The target was a DUF3168 domain-containing protein from Streptosporangiaceae.

Target sequence, possibly a single domain: MSHIADADPIPAAIAHLSADPELTAKLGGPGRVGAAHRPPYPRLRVRPAVGGTEDLRTHRVGVPLRLEALDSLERPVGEERLKRIIHLALAVLAALPEIPLEPGEPIITEVTSSGGGPVPEADGRLRWIGNALIAAHPG

Starting nanobody binder, numbered sequentially along the chain: QLQLVESGGGLVQAGGSMRLSCAASGSSIVIWMGWHRQAPGKQRELVAAIGDGGTYYDDSVKGRFTISRDNTKNTVYLQMNSLKVEDTAVYYCARYDLVGYELEDYWGQGTQVTVSS

In silico complex, binder last:
């Protein structure tokens, strides 16, 4: 039985971002993707942004994601590497409609991306922003 | 209950070889398994990791260490060749699982590897 609550693409996005070997290498190892802002850095933070859509008749969602490549304060890797992390992440997300997903995961029908850029945090931590919109429905 | 059981450490002469193994029990969505090490007075560092999409190696061990996985036994191995005194450390098995919106890490107890000159 499908339900619009089963359309959430975020866990599938995090799984595929986390498993990508090129992105993992650029982040400096596994365990660096998720919704939390926590060490180790650099880290890819992934969370929903405002402005999503839900069609209760068709159970289709449009989920805007904000991606943040967060640098280390103690040993920063710099803007070029953060930008590369974001570009790799967007490429991983862009491929999701072509990948057979696991049972129970939503069906991802489209991913579009839009530009972001460097945005420092108040404590001087550098970050690079990316944005994606994921269209999905229950599997 | 998730458990990580390490084996294979010990004393070895420089230039020698050693194989570490780590067996995992329990069930969850495993993204990566791997090895970290911590030398005396140093911070713990990632050595090697393996997942469905590939492998990762720290630059200091590339060409000398090989990580592999036995799919039928849920066991990961670290083959360490051409060992150097600076490889002396406690080696920890680590596992990274997807739980909700986060990767959670789980750790073994560690096994000592000592490389003598």

All structures and binding effects described here were predicted by computation, and none was measured in a laboratory.

The first step changed the binder's glutamate 102 to aspartate, in the CDR3 loop, and computed binding went up. Glutamate had rested against target Gly34 and Ala36, hydrogen-bonded to the backbone of Ala35 and Ala36, and formed salt bridges with Arg38 and Arg43. Aspartate kept all but the bridge to Arg38. The shorter acid may have been easier to hold in place, although the contacts showed no obvious gain. This design became the running best.

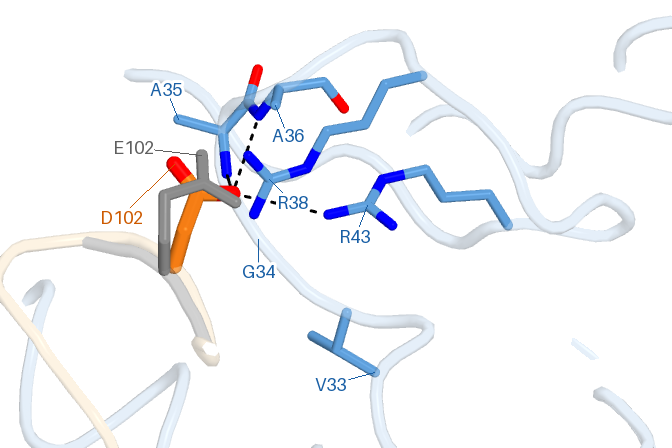
Glutamate 102 to aspartate, with the old side chain in gray, the new one in orange, and target residues including Ala35, Ala36, Arg38 and Arg43 in blue. The close-ups each come from a single predicted structure, whose polar contacts are dashed; the text goes by what most predictions agree on, which may be fewer bonds.

Mutation of the binder's tyrosine 101 to glutamine ranked worse than the running best. This CDR3 tyrosine had hydrogen-bonded to target Asp8 while covering Ile10, Pro11, Ile14 and Ala35. Glutamine preserved the backbone-to-backbone hydrogen bond with Ala35 and still touched the isoleucines, but lost Asp8 and Pro11. A flexible amide was probably a poor substitute on this largely nonpolar patch.

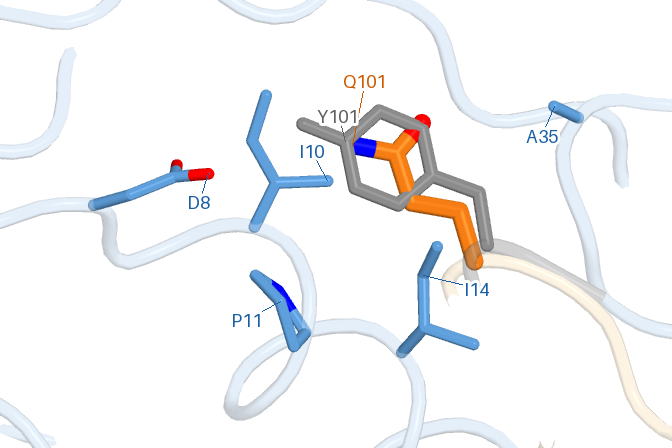
Tyrosine 101 to glutamine, beside target Asp8, Ile10, Pro11, Ile14 and Ala35.

Changing the same tyrosine 101 to phenylalanine came out far behind in the prediction. The ring still lay against target Ile10, Pro11 and Ile14, but without a hydroxyl it could not hydrogen-bond to Asp8. The backbone of binder Leu103 also lost its bond to target Arg38. An aromatic ring alone was apparently insufficient, and tyrosine stayed.

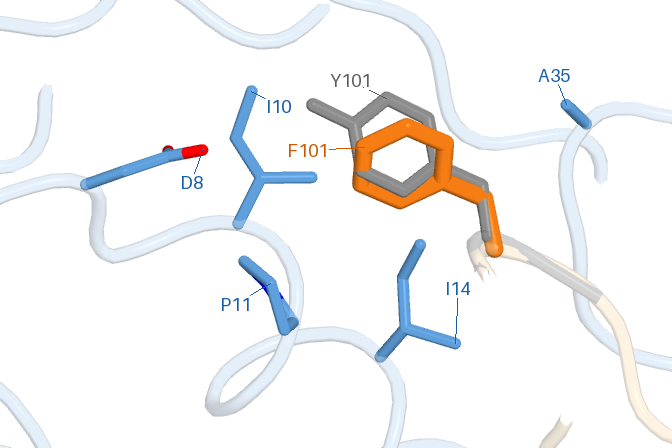
Tyrosine 101 to phenylalanine, beside target Asp8, Ile10, Pro11, Ile14 and Ala35.

The next step, glycine 100 to serine in CDR3, was predicted to impair binding. Either residue only grazed target Pro11, but with serine, binder Tyr101 no longer packed against target Ala35, and binder Glu104 lost a salt bridge to target Arg38. Glycine, which was retained, may have allowed a loop shape less accessible to serine.

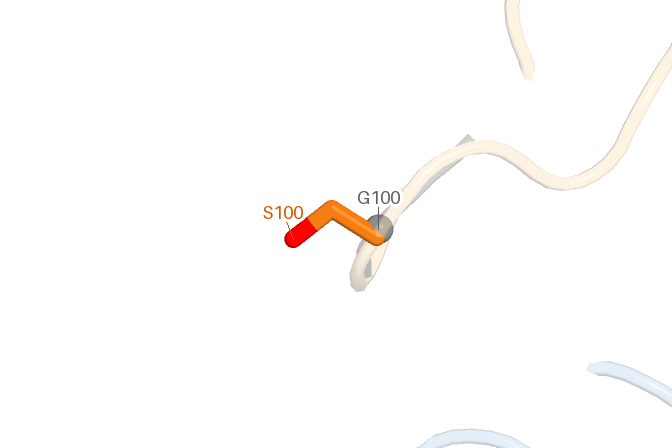
Glycine 100 to serine, with no target residue near enough to be drawn.

With the mutation of binder tyrosine 96 to methionine, computed binding was about unchanged. Methionine took over this CDR3 residue's packing against target Pro30 and Gly31, while some surrounding contacts shifted. A long nonpolar side chain thus seemed able to stand in for the ring, but tyrosine remained in the running best.

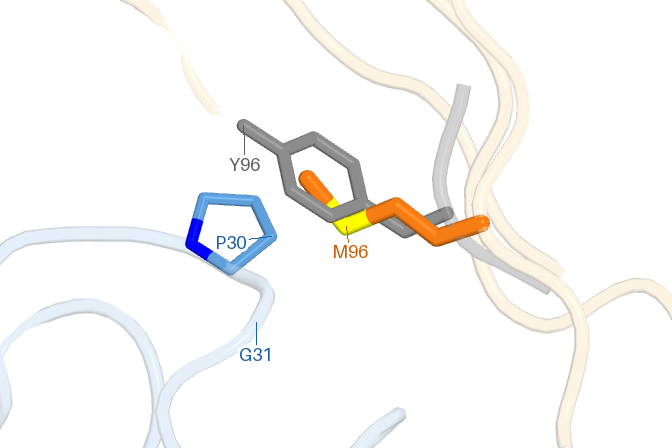
Tyrosine 96 to methionine, with target Pro30 and Gly31.

Changing the binder's aspartate 102 to methionine ranked far worse and was not kept. Aspartate had engaged the backbone of target Ala35 and Ala36 and the charge of Arg43. The methionine variant could not be placed reliably, so its contacts were unknown. Loss of the carboxylate, a good partner for backbone amides and arginine alike, was a plausible cause.

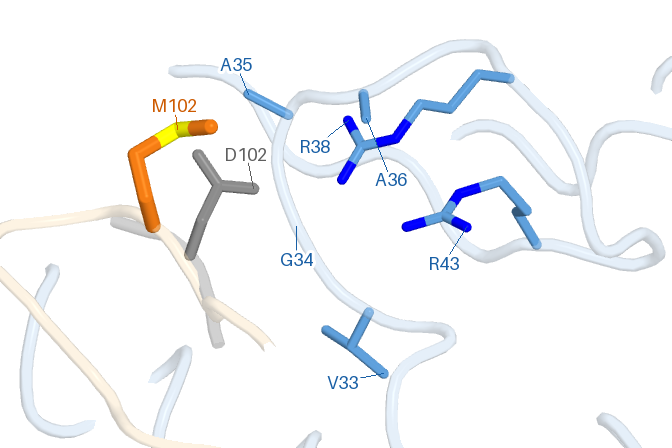
Aspartate 102 to methionine, with target Val33 through Ala36, Arg38 and Arg43.

In CDR1, isoleucine 31 to leucine came out level in the prediction. Isoleucine had leaned on Ser18 and Ala19 of a target helix, whereas leucine only brushed Ala15 and Ser18. The looser contact carried no evident cost, suggesting that exact shape mattered little here. Isoleucine was left in place.

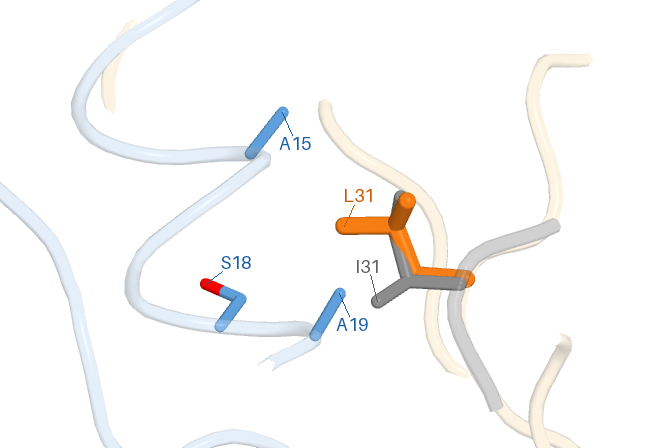
Isoleucine 31 to leucine, near target Ala15, Ser18 and Ala19.

The CDR3 mutation of leucine 98 to valine sent computed binding down. Leucine had contacted target Pro11 and Ala15, and valine touched Ile14 as well. However, binder Tyr101 traded its packing against target Ile14 and Ala35 for Asp8 and Pro48, and binder Glu104 lost its bridge to target Arg38. The shorter, beta-branched residue may have reached the helix at its neighbors' expense, and it was set aside.

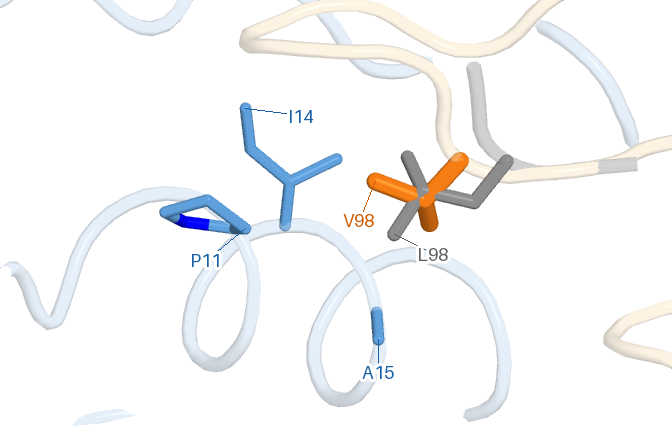
Leucine 98 to valine, facing target Pro11, Ile14 and Ala15.

Further along CDR3, leucine 103 to isoleucine was predicted to improve binding. Isoleucine preserved the contacts with target Ser18 and Gly31 and the bond from its own backbone to Arg38, and it also reached Ile14. Moving the branch point may have fitted the space between the target's helix and loop better, although binder Tyr56 and Tyr101 gave up some packing. Ile103 joined Asp102 in the running best.

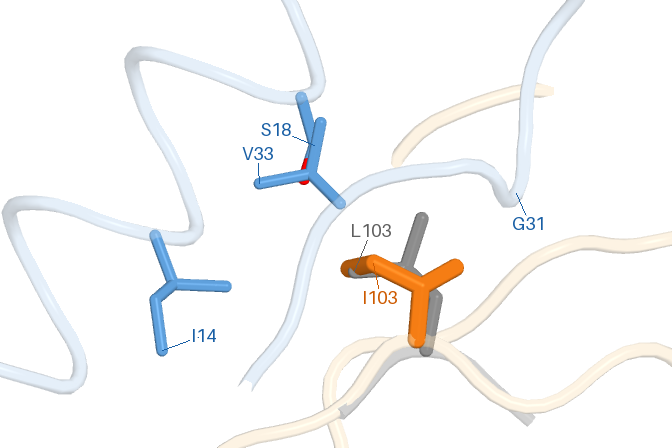
Leucine 103 to isoleucine, among target Ile14, Ser18, Gly31 and Val33.

When the binder's leucine 98 was changed to phenylalanine, computed binding fell sharply. The ring added target Ala15 to leucine's contacts with Pro11 and Ile14, but binder Ile103 lost target Ile14, and the bridge from binder Glu104 to target Arg38 disappeared. Together with the valine result, this suggested a site where either a larger or a smaller residue disturbed the rest of the loop. Leucine stayed.

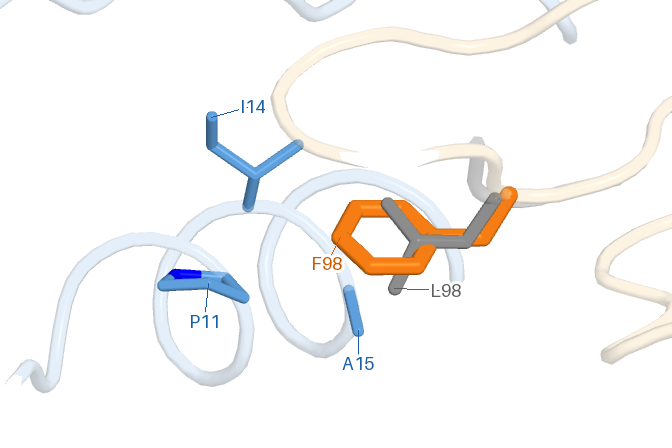
Leucine 98 to phenylalanine, facing target Pro11, Ile14 and Ala15.

Mutation of binder tyrosine 96 to threonine ranked far below the running best and was discarded. No dependable bound arrangement emerged, leaving no new contacts to compare. Threonine was perhaps too short to cover target Pro30 and Gly31 as tyrosine and methionine had.

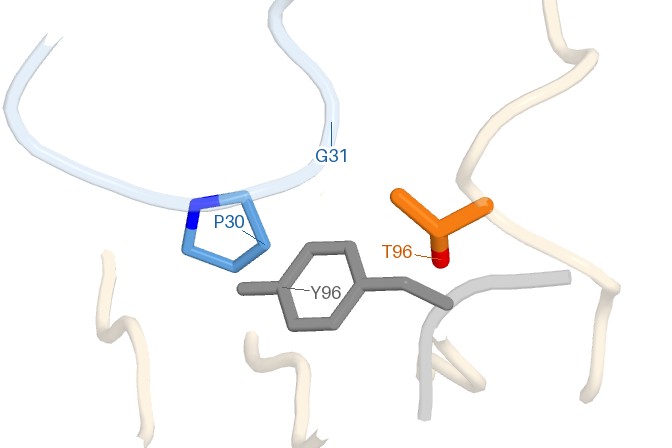
Tyrosine 96 to threonine, with target Pro30 and Gly31.

Changing valine 99 to glutamine in CDR3 made no appreciable difference to predicted binding. Neither residue made lasting contact with the target, which probably explained why a polar side chain could replace a nonpolar one. The mutation was not carried forward.

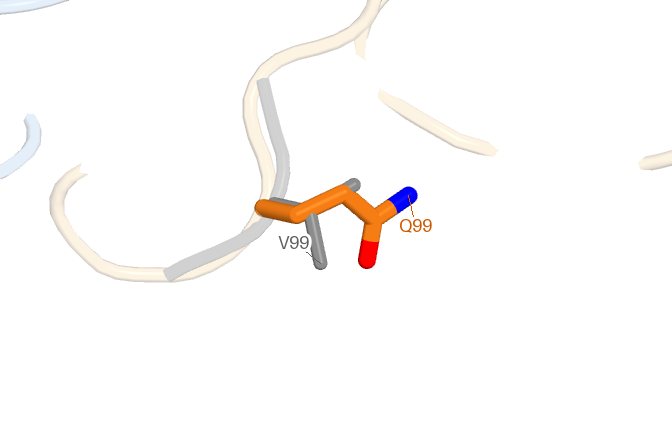
Valine 99 to glutamine, with no target residue close enough to show.

Aspartate 105 to isoleucine, also in CDR3, came out ahead in the prediction. Neither side chain engaged the target consistently, so the effect was presumably indirect. In the binder's CDR2, Tyr56 gained packing against target Gly28 and Gly29 and a hydrogen bond to the Gly28 backbone, while binder Leu46 and Ile103 lost target Pro30 and Ile14, respectively. How the mutation produced these shifts was unclear. Ile105 entered the running best.

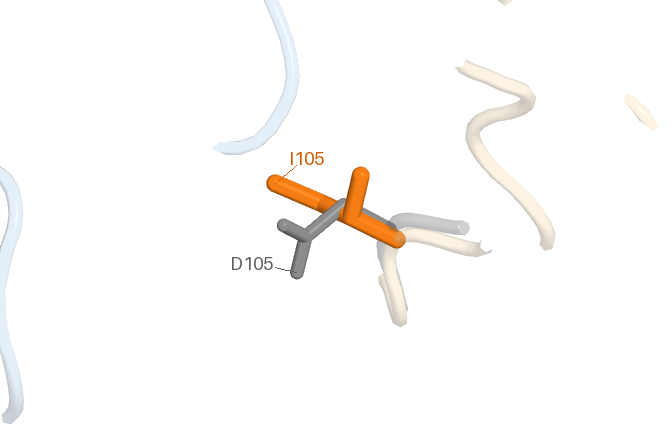
Aspartate 105 to isoleucine, with no target residue within drawing range.

On this background, returning the binder's aspartate 102 to glutamate ranked about the same. Aspartate now had no salt bridge, and glutamate restored those to target Arg38 and Arg43 without a net benefit. Both acids hydrogen-bonded to the backbone of target Ala35 and Ala36, suggesting that this shared feature mattered more. Aspartate was kept, though its earlier advantage appeared to depend on the surrounding sequence.

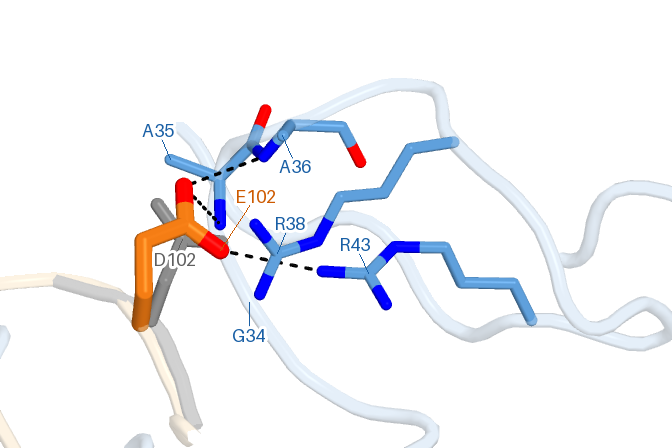
Aspartate 102 to glutamate, with target Gly34, Ala35, Ala36, Arg38 and Arg43.

Reversing the charge, by changing binder aspartate 102 to lysine, was predicted to impair binding severely. Lysine kept none of aspartate's contacts with target Gly34, Ala35 and Ala36, and binder Tyr101 lost its backbone bond to target Ala35. An ammonium group cannot accept hydrogen bonds, and the target's nearby arginines probably repelled it. The running best was unchanged.

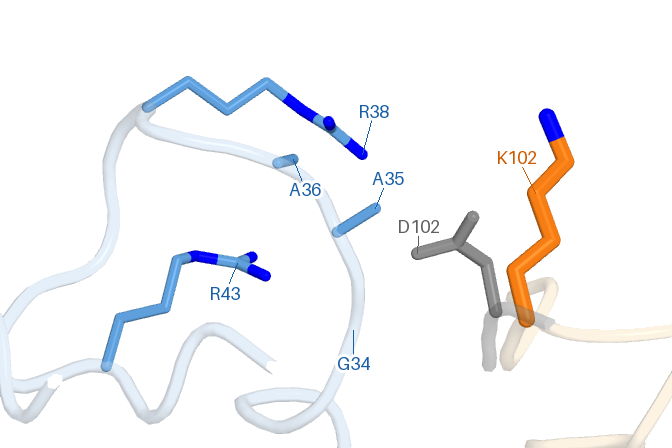
Aspartate 102 to lysine, with target Gly34, Ala35, Ala36, Arg38 and Arg43.

With binder tyrosine 101 changed to isoleucine, computed binding went down, and tyrosine was retained. Isoleucine lay against target Ile10, Ile14 and Ala35 and held the backbone bond, but missed Pro11 and Asp8. Every replacement at this position had lost the hydrogen bond to Asp8, making it a likely common cause, though that did not explain the larger drop with phenylalanine.

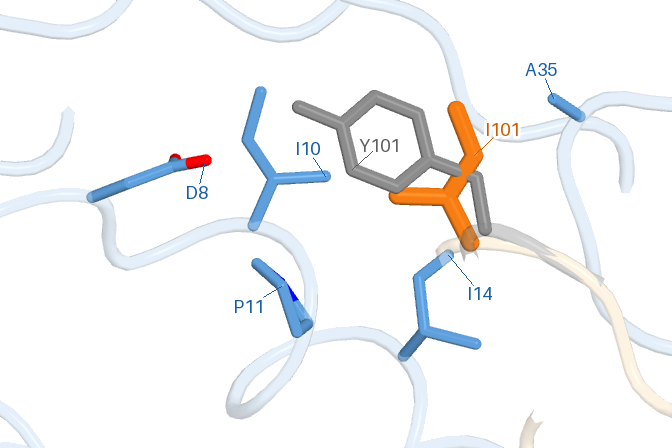
Tyrosine 101 to isoleucine, beside target Asp8, Ile10, Pro11, Ile14 and Ala35.

Tyrosine 96 to threonine, repeated in the binder now carrying Ile105, again ranked far worse. This time threonine could be placed, but it only skimmed target Pro30 and Gly31, where tyrosine had packed. This supported the inference that the position needed a side chain with reach.

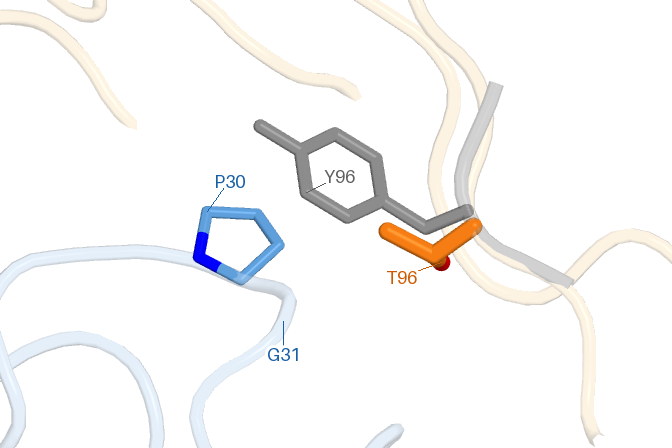
Tyrosine 96 to threonine, next to target Pro30 and Gly31.

The best design overall combined glutamate 102 to aspartate, leucine 103 to isoleucine and aspartate 105 to isoleucine. It ranked far better than the starting nanobody, and its interface was predicted with confidence.

Final sequence: QLQLVESGGGLVQAGGSMRLSCAASGSSIVIWMGWHRQAPGKQRELVAAIGDGGTYYDDSVKGRFTISRDNTKNTVYLQMNSLKVEDTAVYYCARYDLVGYDIEIYWGQGTQVTVSS

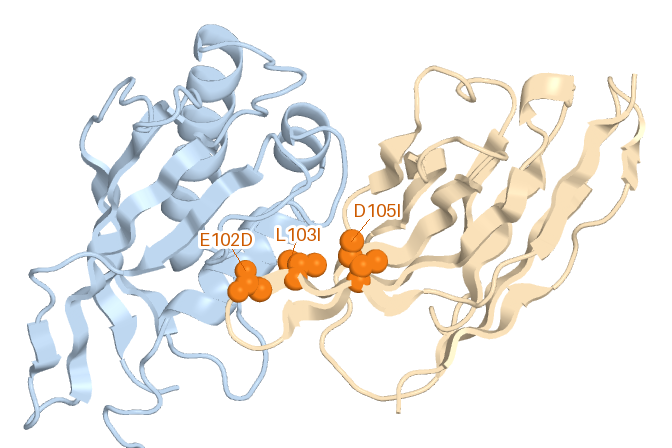
The whole final complex, with the target in pale blue, the binder in pale orange and the side chains that differ from the start as orange spheres.

Against this target, the predictions favored an interface carried largely by CDR3. They called for an acid at binder position 102 to meet the backbone of target Ala35 and Ala36, and for tyrosine at 101 to cover the target helix while bonding to Asp8. Elsewhere in the binder loop, they preferred leucine at 98, glycine at 100, isoleucine at 103 and 105, and tyrosine or methionine at 96 to reach target Pro30 and Gly31. Binder Trp32, Ala49, Tyr56 and Glu104 added modelled contacts but were never varied, while positions 31 and 99 tolerated the mutations tried. The binder residues to avoid were methionine or lysine at 102; glutamine, isoleucine and especially phenylalanine at 101; serine at 100; valine or phenylalanine at 98; and threonine at 96.